The target is a YbjN domain-containing protein from Avibacterium: MSNQYTAIELKETLLDQGYREVYIFNEDLVVVKAYGRTYLLGLYPDGDIQILYMLKENSPFSLSKINELNSDYRNASFFTGKDDENTLIVQFTITGLGEKLTPRKVVEGLERADAILRSVDFDDLLD

The starting design is a 63-residue minibinder: QVFNPYNPKGFKKQLKEMLAELEKKAKNGEATEEILERIQALRDVLSIMLGPDELEEFEKALK

Modelled complex:
Amino acid sequence: MSNQYTAIELKETLLDQGYREVYIFNEDLVVVKAYGRTYLLGLYPDGDIQILYMLKENSPFSLSKINELNSDYRNASFFTGKDDENTLIVQFTITGLGEKLTPRKVVEGLERADAILRSVDFDDLLD
Amino acid sequence: QVFNPYNPKGFKKQLKEMLAELEKKAKNGEATEEILERIQALRDVLSIMLGPDELEEFEKALK
Repeated sequence: MSNQYTAIELKETLLDQGYREVYIFNEDLVVVKAYGRTYLLGLYPDGDIQILYMLKENSPFSLSKINELNSDYRNASFFTGKDDENTLIVQFTITGLGEKLTPRKVVEGLERADAILRSVDFDDLLD
Repeated sequence: QVFNPYNPKGFKKQLKEMLAELEKKAKNGEATEEILERIQALRDVLSIMLGPDELEEFEKALK
């Protein structure tokens, strides 16, 4: 059967795991407010769940500092948007490697995203 | 379709259009719990992408 969560299934899973602010954006996207941040959870056909965090600043981010930062984390990618150097995007992907993600793996992915984001000095990444 | 993180300007435009549509539905008496929930989620995301000042100005323009 499909490894992909539905948006309803993901929301029910997260509420069952103790998250309190979980909102369905559309059939492929769930918003989770947790740990003082707003996360976007994207549902992919292969069952992977992408966790996305976005931060907008009043000045551009340094691509060289972002590149250096990327070498420090196995499970996160840091980049700016196309033609929008004032927006930092942080992407975490939870992969089941051919299996449906368990609720525990989804929660662990969110906890790792929070831990990584707490370790980054975002002001230092500005030009 | 899942959003394209490499094009935040295009995604931002899509989100603004969705907010305008949902706010219009809510004004026209279609303020179901689901629509209000989506409006809140959309505002939270746009607050991050636009900043609070730009979001406030966009929402004023919807009135």

The site lies mostly on the target's strands, where Tyr23, Phe25, Val31, Leu52, Met54 and Phe79 offer a hydrophobic surface bordered by charged residues. The binder meets it with an opening loop and two helices. All structures and binding changes here are computed by a model, not measured. Each round mutates the best design so far, called the reference.

## Round 1: Y6F and E37F

Binder Tyr6 rests on target Phe79 and shares a backbone hydrogen bond with target Lys82. Binder Glu37 touches the target's Tyr23 and forms a salt bridge with its Lys11. Do Y6F and E37F damage binding?

Prediction: They do; binding suffers.

The model cannot place this variant reliably. Losing the salt bridge is a plausible cause, though the mutations are not separated.

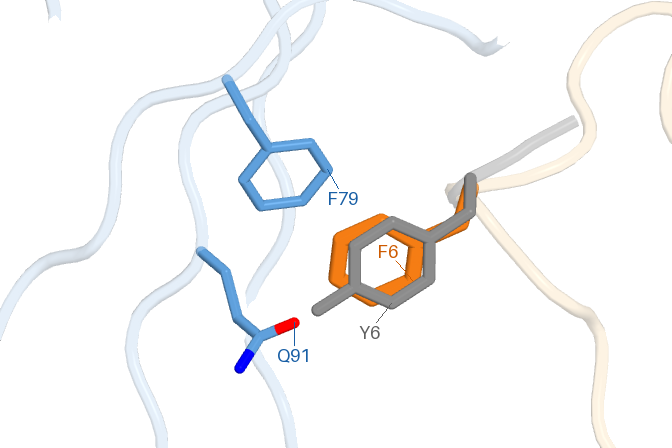
Y6F beside target Phe79 and Gln91, with the old side chain gray, the new one orange and target residues blue. In every panel, a dashed line is a polar contact in that particular model; the text counts only contacts that most of the models share.

## Round 2: Y6F and M49L

Binder Tyr6 lies against target Phe79, and Met49, in helix 2, against target Met54. Does binding drop with Y6F and M49L?

Prediction: No, it holds steady, and the reference stays.

Both replacements keep those partners, although the bond to target Lys82 disappears. Similar hydrophobic side chains apparently serve about as well.

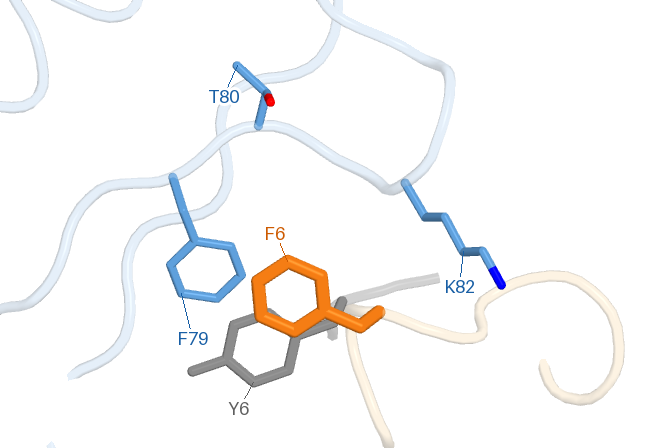
Y6F with target Phe79, Thr80 and Lys82.

## Round 3: L15K and A41P

Binder Leu15, in helix 1, touches target Phe25, while Ala41, in helix 2, meets target Tyr23, Phe25 and Val31. Would L15K and A41P raise or lower binding?

Prediction: Lower it, most likely.

No dependable complex emerges. Proline may distort the helix, and lysine brings charge to a hydrophobic patch; either could be responsible.

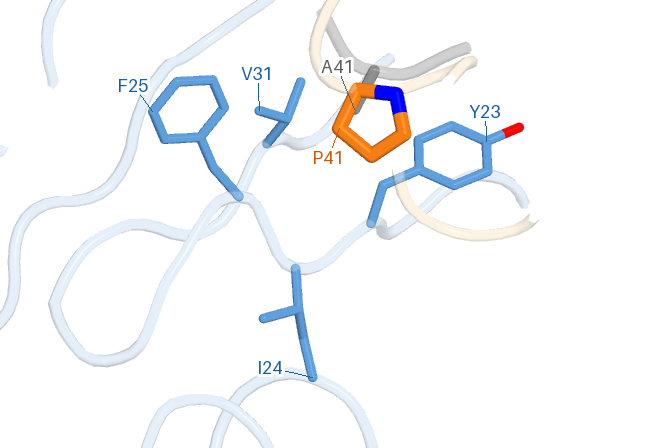
A41P with target Tyr23, Ile24, Phe25 and Val31.

## Round 4: G51D

Binder Gly51, in the loop after helix 2, has no lasting target contact. How does G51D compare with the reference?

Prediction: It probably outperforms the reference, and is carried forward.

Asp51 lies against target Lys56, Glu57 and Asn58, and binder Pro52 also reaches that glutamate. Binder Val2 and Phe11 lose target Tyr44 and Met54, respectively. The added side chain seems to extend the interface, perhaps helped by the nearby lysine's positive charge.

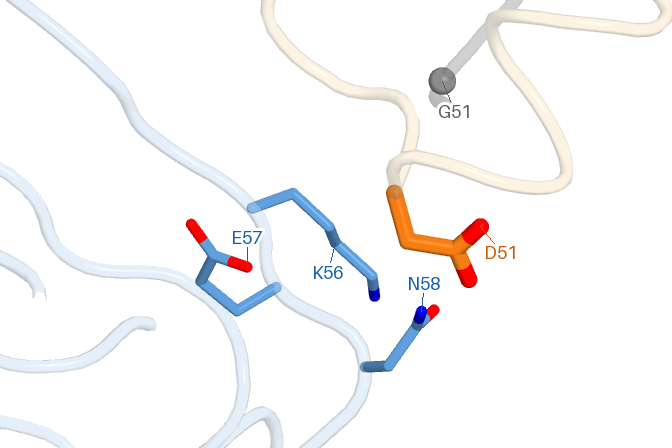
G51D with target Lys56, Glu57 and Asn58.

## Round 5: I48V and L50I

Binder Ile48, late in helix 2, sits on target Thr38, and loop residue Leu50 grazes target Lys56. Would I48V and L50I strengthen the grip?

Prediction: No, they weaken it.

The binder's placement becomes uncertain, so contacts cannot explain why such conservative changes hurt.

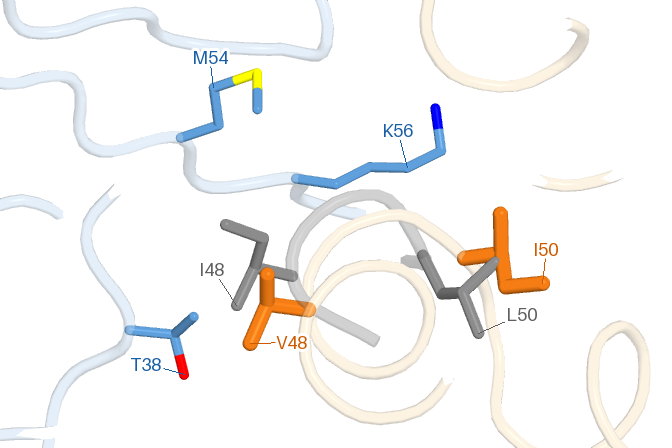
I48V and L50I with target Thr38, Met54 and Lys56.

## Round 6: Y6G

Binder Tyr6 meets target Phe79 with its ring and target Lys82 with its backbone. After Y6G removes the ring, does binding go down?

Prediction: No, it stays level, and the reference keeps tyrosine.

Gly6 retains the backbone bond, binder Val2 regains target Tyr44, and binder Lys9 rearranges against target Asp83. The ring looks dispensable here, possibly because these shifts compensate.

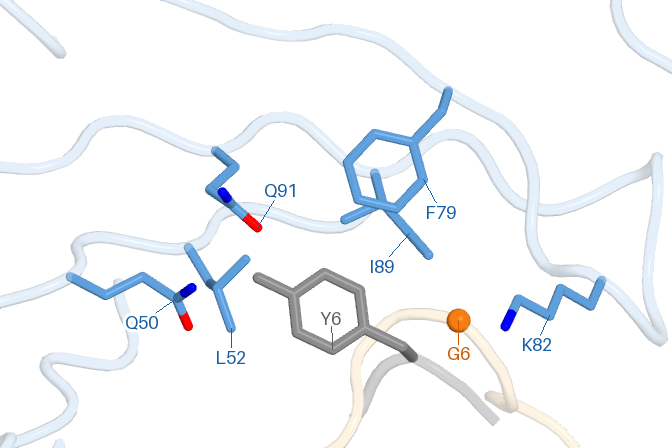
Y6G with target Gln50, Leu52, Phe79, Lys82, Ile89 and Gln91.

## Round 7: Y6K, M49L, L50M and D53N

Binder Tyr6 and Met49 contact target Phe79 and Met54, while binder Leu50 and Asp53, the latter in helix 3, skim target Lys56 and Asn58. Do these four mutations damage binding?

Prediction: They don't; binding is stable, and the reference is unchanged.

Lys6, Leu49 and Met50 preserve the old contacts, while Asn53 makes no steady one. The binder gains target Asp84 but loses target Glu57. Lysine's long carbon chain may stand in for the ring.

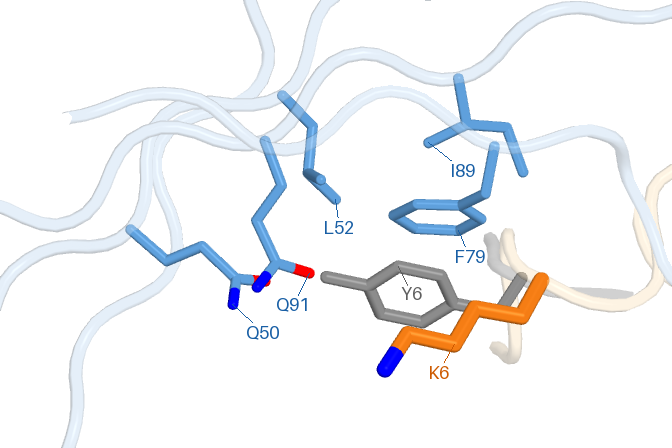
Y6K with target Gln50, Leu52, Phe79, Ile89 and Gln91.

## Round 8: F3I and Y6M

In the reference's opening loop, Phe3 has no consistent partner, and Tyr6 holds target Phe79 and Lys82. Does binding drop with F3I and Y6M?

Prediction: No, it holds steady; neither mutation is kept.

Ile3 stays unengaged. Met6 keeps the backbone bond and touches target Leu52, Phe79, Lys82 and Ile89, so broader contact need not improve predicted binding.

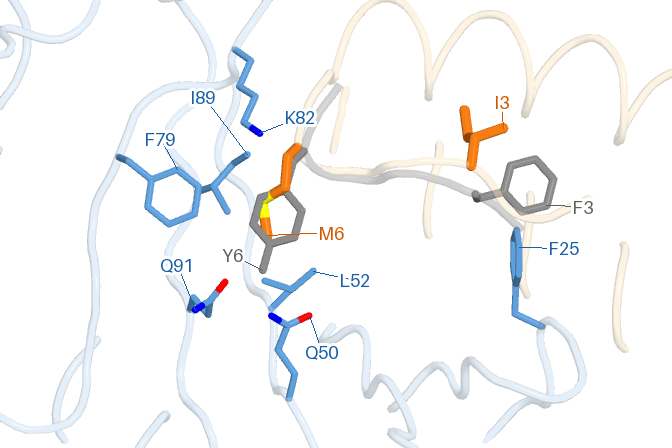
Y6M and F3I with target residues including Phe25, Leu52, Phe79, Lys82 and Ile89.

## Round 9: I48T and L50M

Binder Ile48 rests on target Thr38, and Leu50 brushes target Lys56. Would I48T and L50M raise or lower binding?

Prediction: Raise it, most likely. Both join the reference.

The mutated residues keep their partners. Elsewhere, binder Glu54 forms a salt bridge with target Lys56, Pro8 gains target Asp84, Ala41 gains target Val31, and Pro52 loosens from target Glu57. The benefit may come from a subtle reseating of the binder.

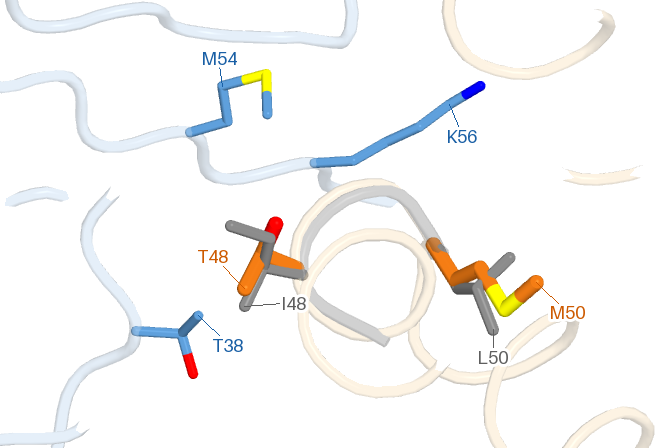
I48T and L50M with target Thr38, Met54 and Lys56.

## Round 10: Q1K and M49A

Binder Gln1 only grazes target Asn26 and Asp28, whereas Met49 presses against target Met54. How does the variant with Q1K and M49A compare with the reference?

Prediction: It probably underperforms, by a wide margin.

The model finds no convincing arrangement. Alanine may be too short to cover target Met54, though Q1K could contribute.

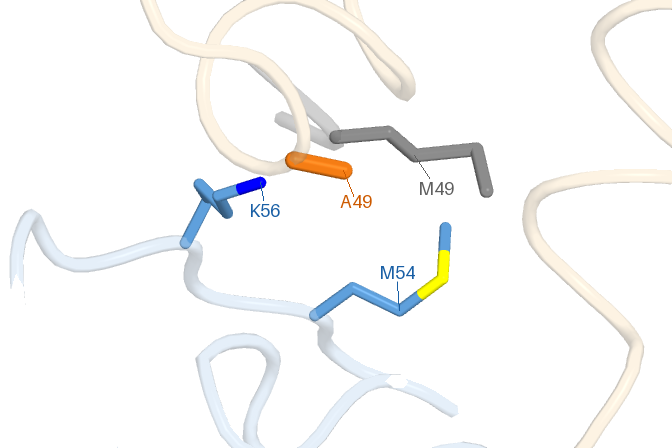
M49A with target Met54 and Lys56.

## Round 11: F3L and A41V

Binder Phe3 now contacts target Leu52 and Met54, and Ala41 contacts target Phe25 and Val31. Would F3L and A41V strengthen the grip?

Prediction: Yes, they strengthen it, and both are kept.

Leu3 moves to target Phe25, and Val41 meets target Tyr23 and Val31. Binder Tyr6 gains target Leu52 and a hydrogen bond to target Gln50. A better hydrophobic fit may outweigh the losses, which include binder Glu37's salt bridge.

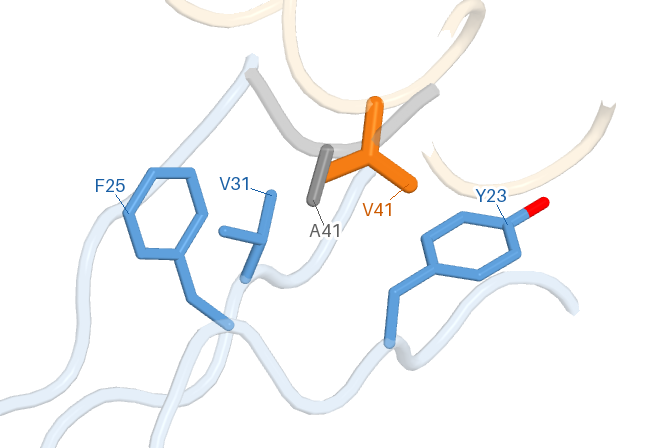
A41V with target Tyr23, Phe25 and Val31.

## Round 12: G10A, V41A, M49L and D53A

Binder Gly10, in helix 1, bonds through its backbone to target Asp83. Val41 touches target Tyr23 and Val31, Met49 touches target Met54, and Asp53 skims target Asn58. After these four mutations, does binding go down?

Prediction: No, it stays level, and the reference stands.

Ala10 and Leu49 keep their partners, while Ala41 loses target Tyr23 and Ala53 sits free. Binder Gln40 picks up that tyrosine and Glu37 regains its salt bridge, perhaps balancing the losses.

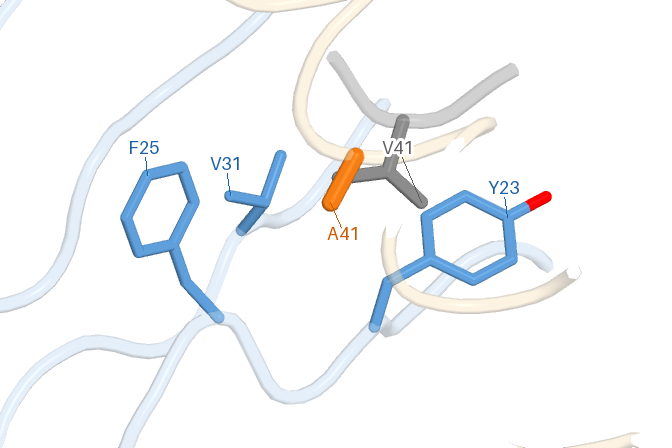
V41A with target Tyr23, Phe25 and Val31.

## Round 13: N7K, L15T, L42M and M49L

Binder Asn7, in the opening loop, touches target Asp83. Leu15 and Leu42 meet target Phe25 from separate helices, and Met49 meets target Met54. Do these four mutations damage binding?

Prediction: They don't; binding improves, and all four are carried forward.

Each keeps its partner. Binder Phe11 and Val45 also gather on target Phe25, and Glu37's salt bridge returns as Glu54's goes. Lysine may suit the acidic target loop, and packing around Phe25 may help, but no single mutation can take the credit.

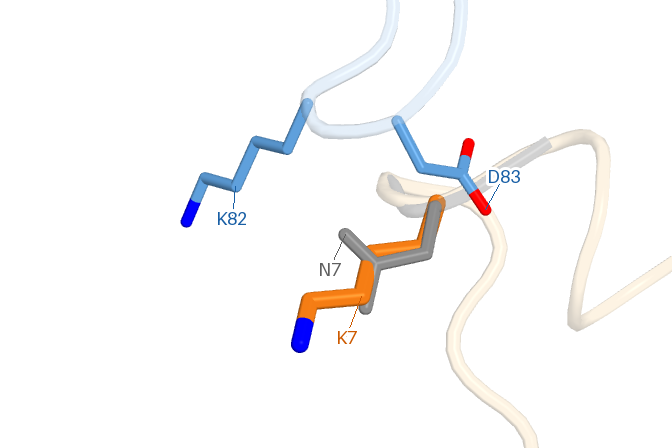
N7K with target Lys82 and Asp83.

## Round 14: P5V, Y6T, P8E and P52F

Binder Pro5 touches target Leu52, and Tyr6 now adds hydrogen bonds with target Gln50 and Gln91 to its packing. Pro8, opening helix 1, sits on target Gly81, Thr87 and Ile89, while Pro52 brushes the target's Lys56 loop. Does binding drop with these four mutations?

Prediction: Yes, it drops sharply.

Val5 gains contacts, but Thr6 keeps only target Phe79 and Phe52 just grazes target Asn58. Glu8 bonds to the target backbone yet lands near target Asp83 and Asp84. Charge repulsion is a likely contributor, as is lost proline rigidity.

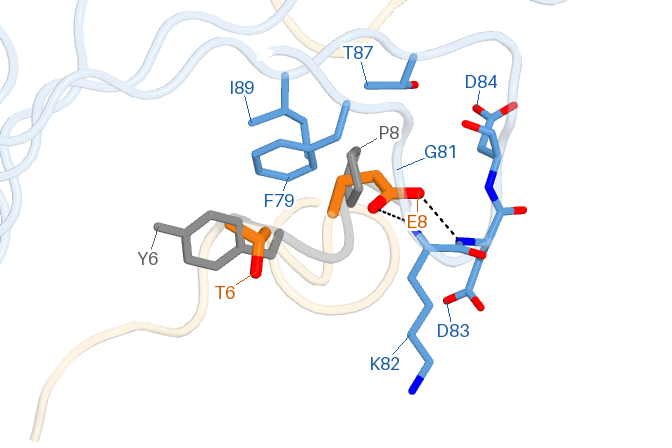
Y6T and P8E with target residues including Phe79, Gly81, Asp83 and Asp84.

## Round 15: E37D and E54Q

Binder Glu37 pairs with target Lys11 and leans on target Tyr23; Glu54, in helix 3, lightly touches target Lys56. Would E37D and E54Q raise or lower binding?

Prediction: Lower it, most likely by a lot.

Neither new residue holds a contact, and binder Asp51 trades its packing for a salt bridge with target Lys56. Aspartate at 37 keeps the charge but appears too short to reach its partners.

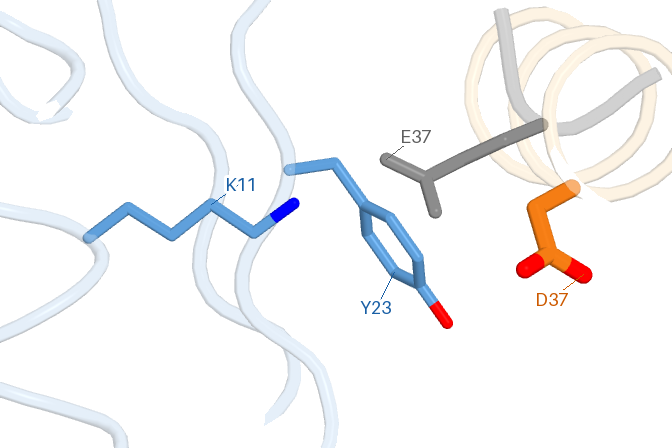
E37D with target Lys11 and Tyr23.

## Round 16: E37D and S47P

Binder Glu37 engages target Lys11 and Tyr23, while Ser47, also in helix 2, has no regular partner. How does the variant with E37D and S47P compare with the reference?

Prediction: It probably falls far short.

No trustworthy pose results. The shortened acid is again a suspect, but proline could also disrupt the helix.

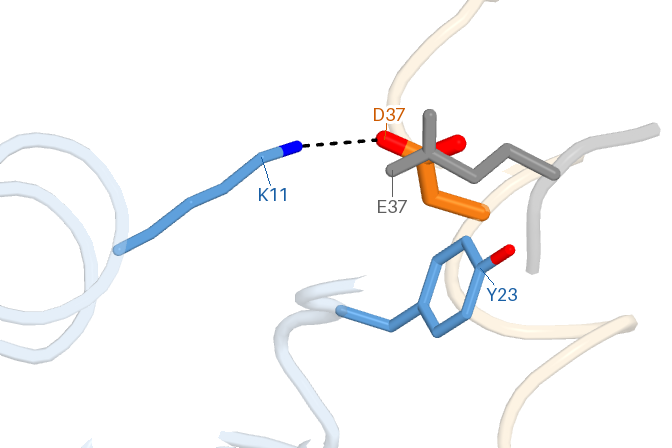
E37D beside target Lys11 and Tyr23.

## What the target wants

The best design comes from round 13 and is predicted to bind far better than the start, with a confidently modelled interface. It carries F3L, N7K, L15T, A41V, L42M, I48T, M49L, L50M and G51D: QVLNPYKPKGFKKQTKEMLAELEKKAKNGEATEEILERIQVMRDVLSTLMDPDELEEFEKALK

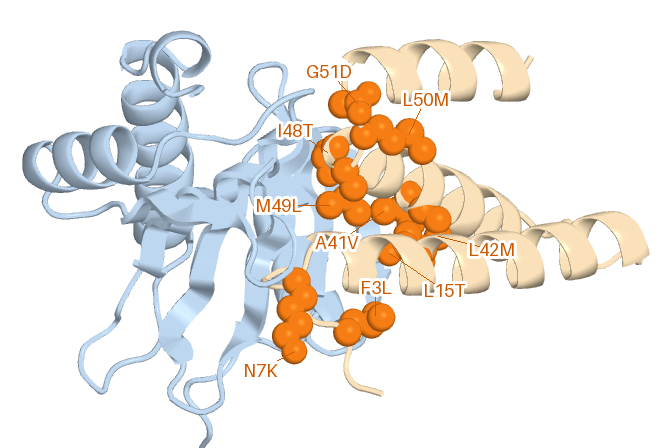
The final complex, with the target pale blue, the binder pale orange and side chains that differ from the start as orange spheres.

The predictions favor a largely hydrophobic center. Binder positions 3, 11, 15, 18, 42 and 45 surround target Phe25, with threonine accepted at 15. Valine or alanine at 41 fits against target Val31, and leucine or methionine at 49 covers target Met54.

At the edges, they favor acids near target lysines: glutamate at 37 for Lys11, aspartate at 51 beside Lys56, and the never-mutated Asp44 for Lys33. Only G51D improves predicted binding as a lone mutation. Along the target's Lys82 to Asp84 loop, the favored design combines Lys7 and Pro8 with backbone hydrogen bonds from positions 6, 9 and 10. Position 6 tolerates varied side chains, at least in the earlier references.

The predictions argue against prolines within helix 2, an acid at 8, aspartate or phenylalanine at 37, alanine at 49, and I48V paired with L50I. Each of these warnings comes from combined mutations, so the individual blame remains an inference.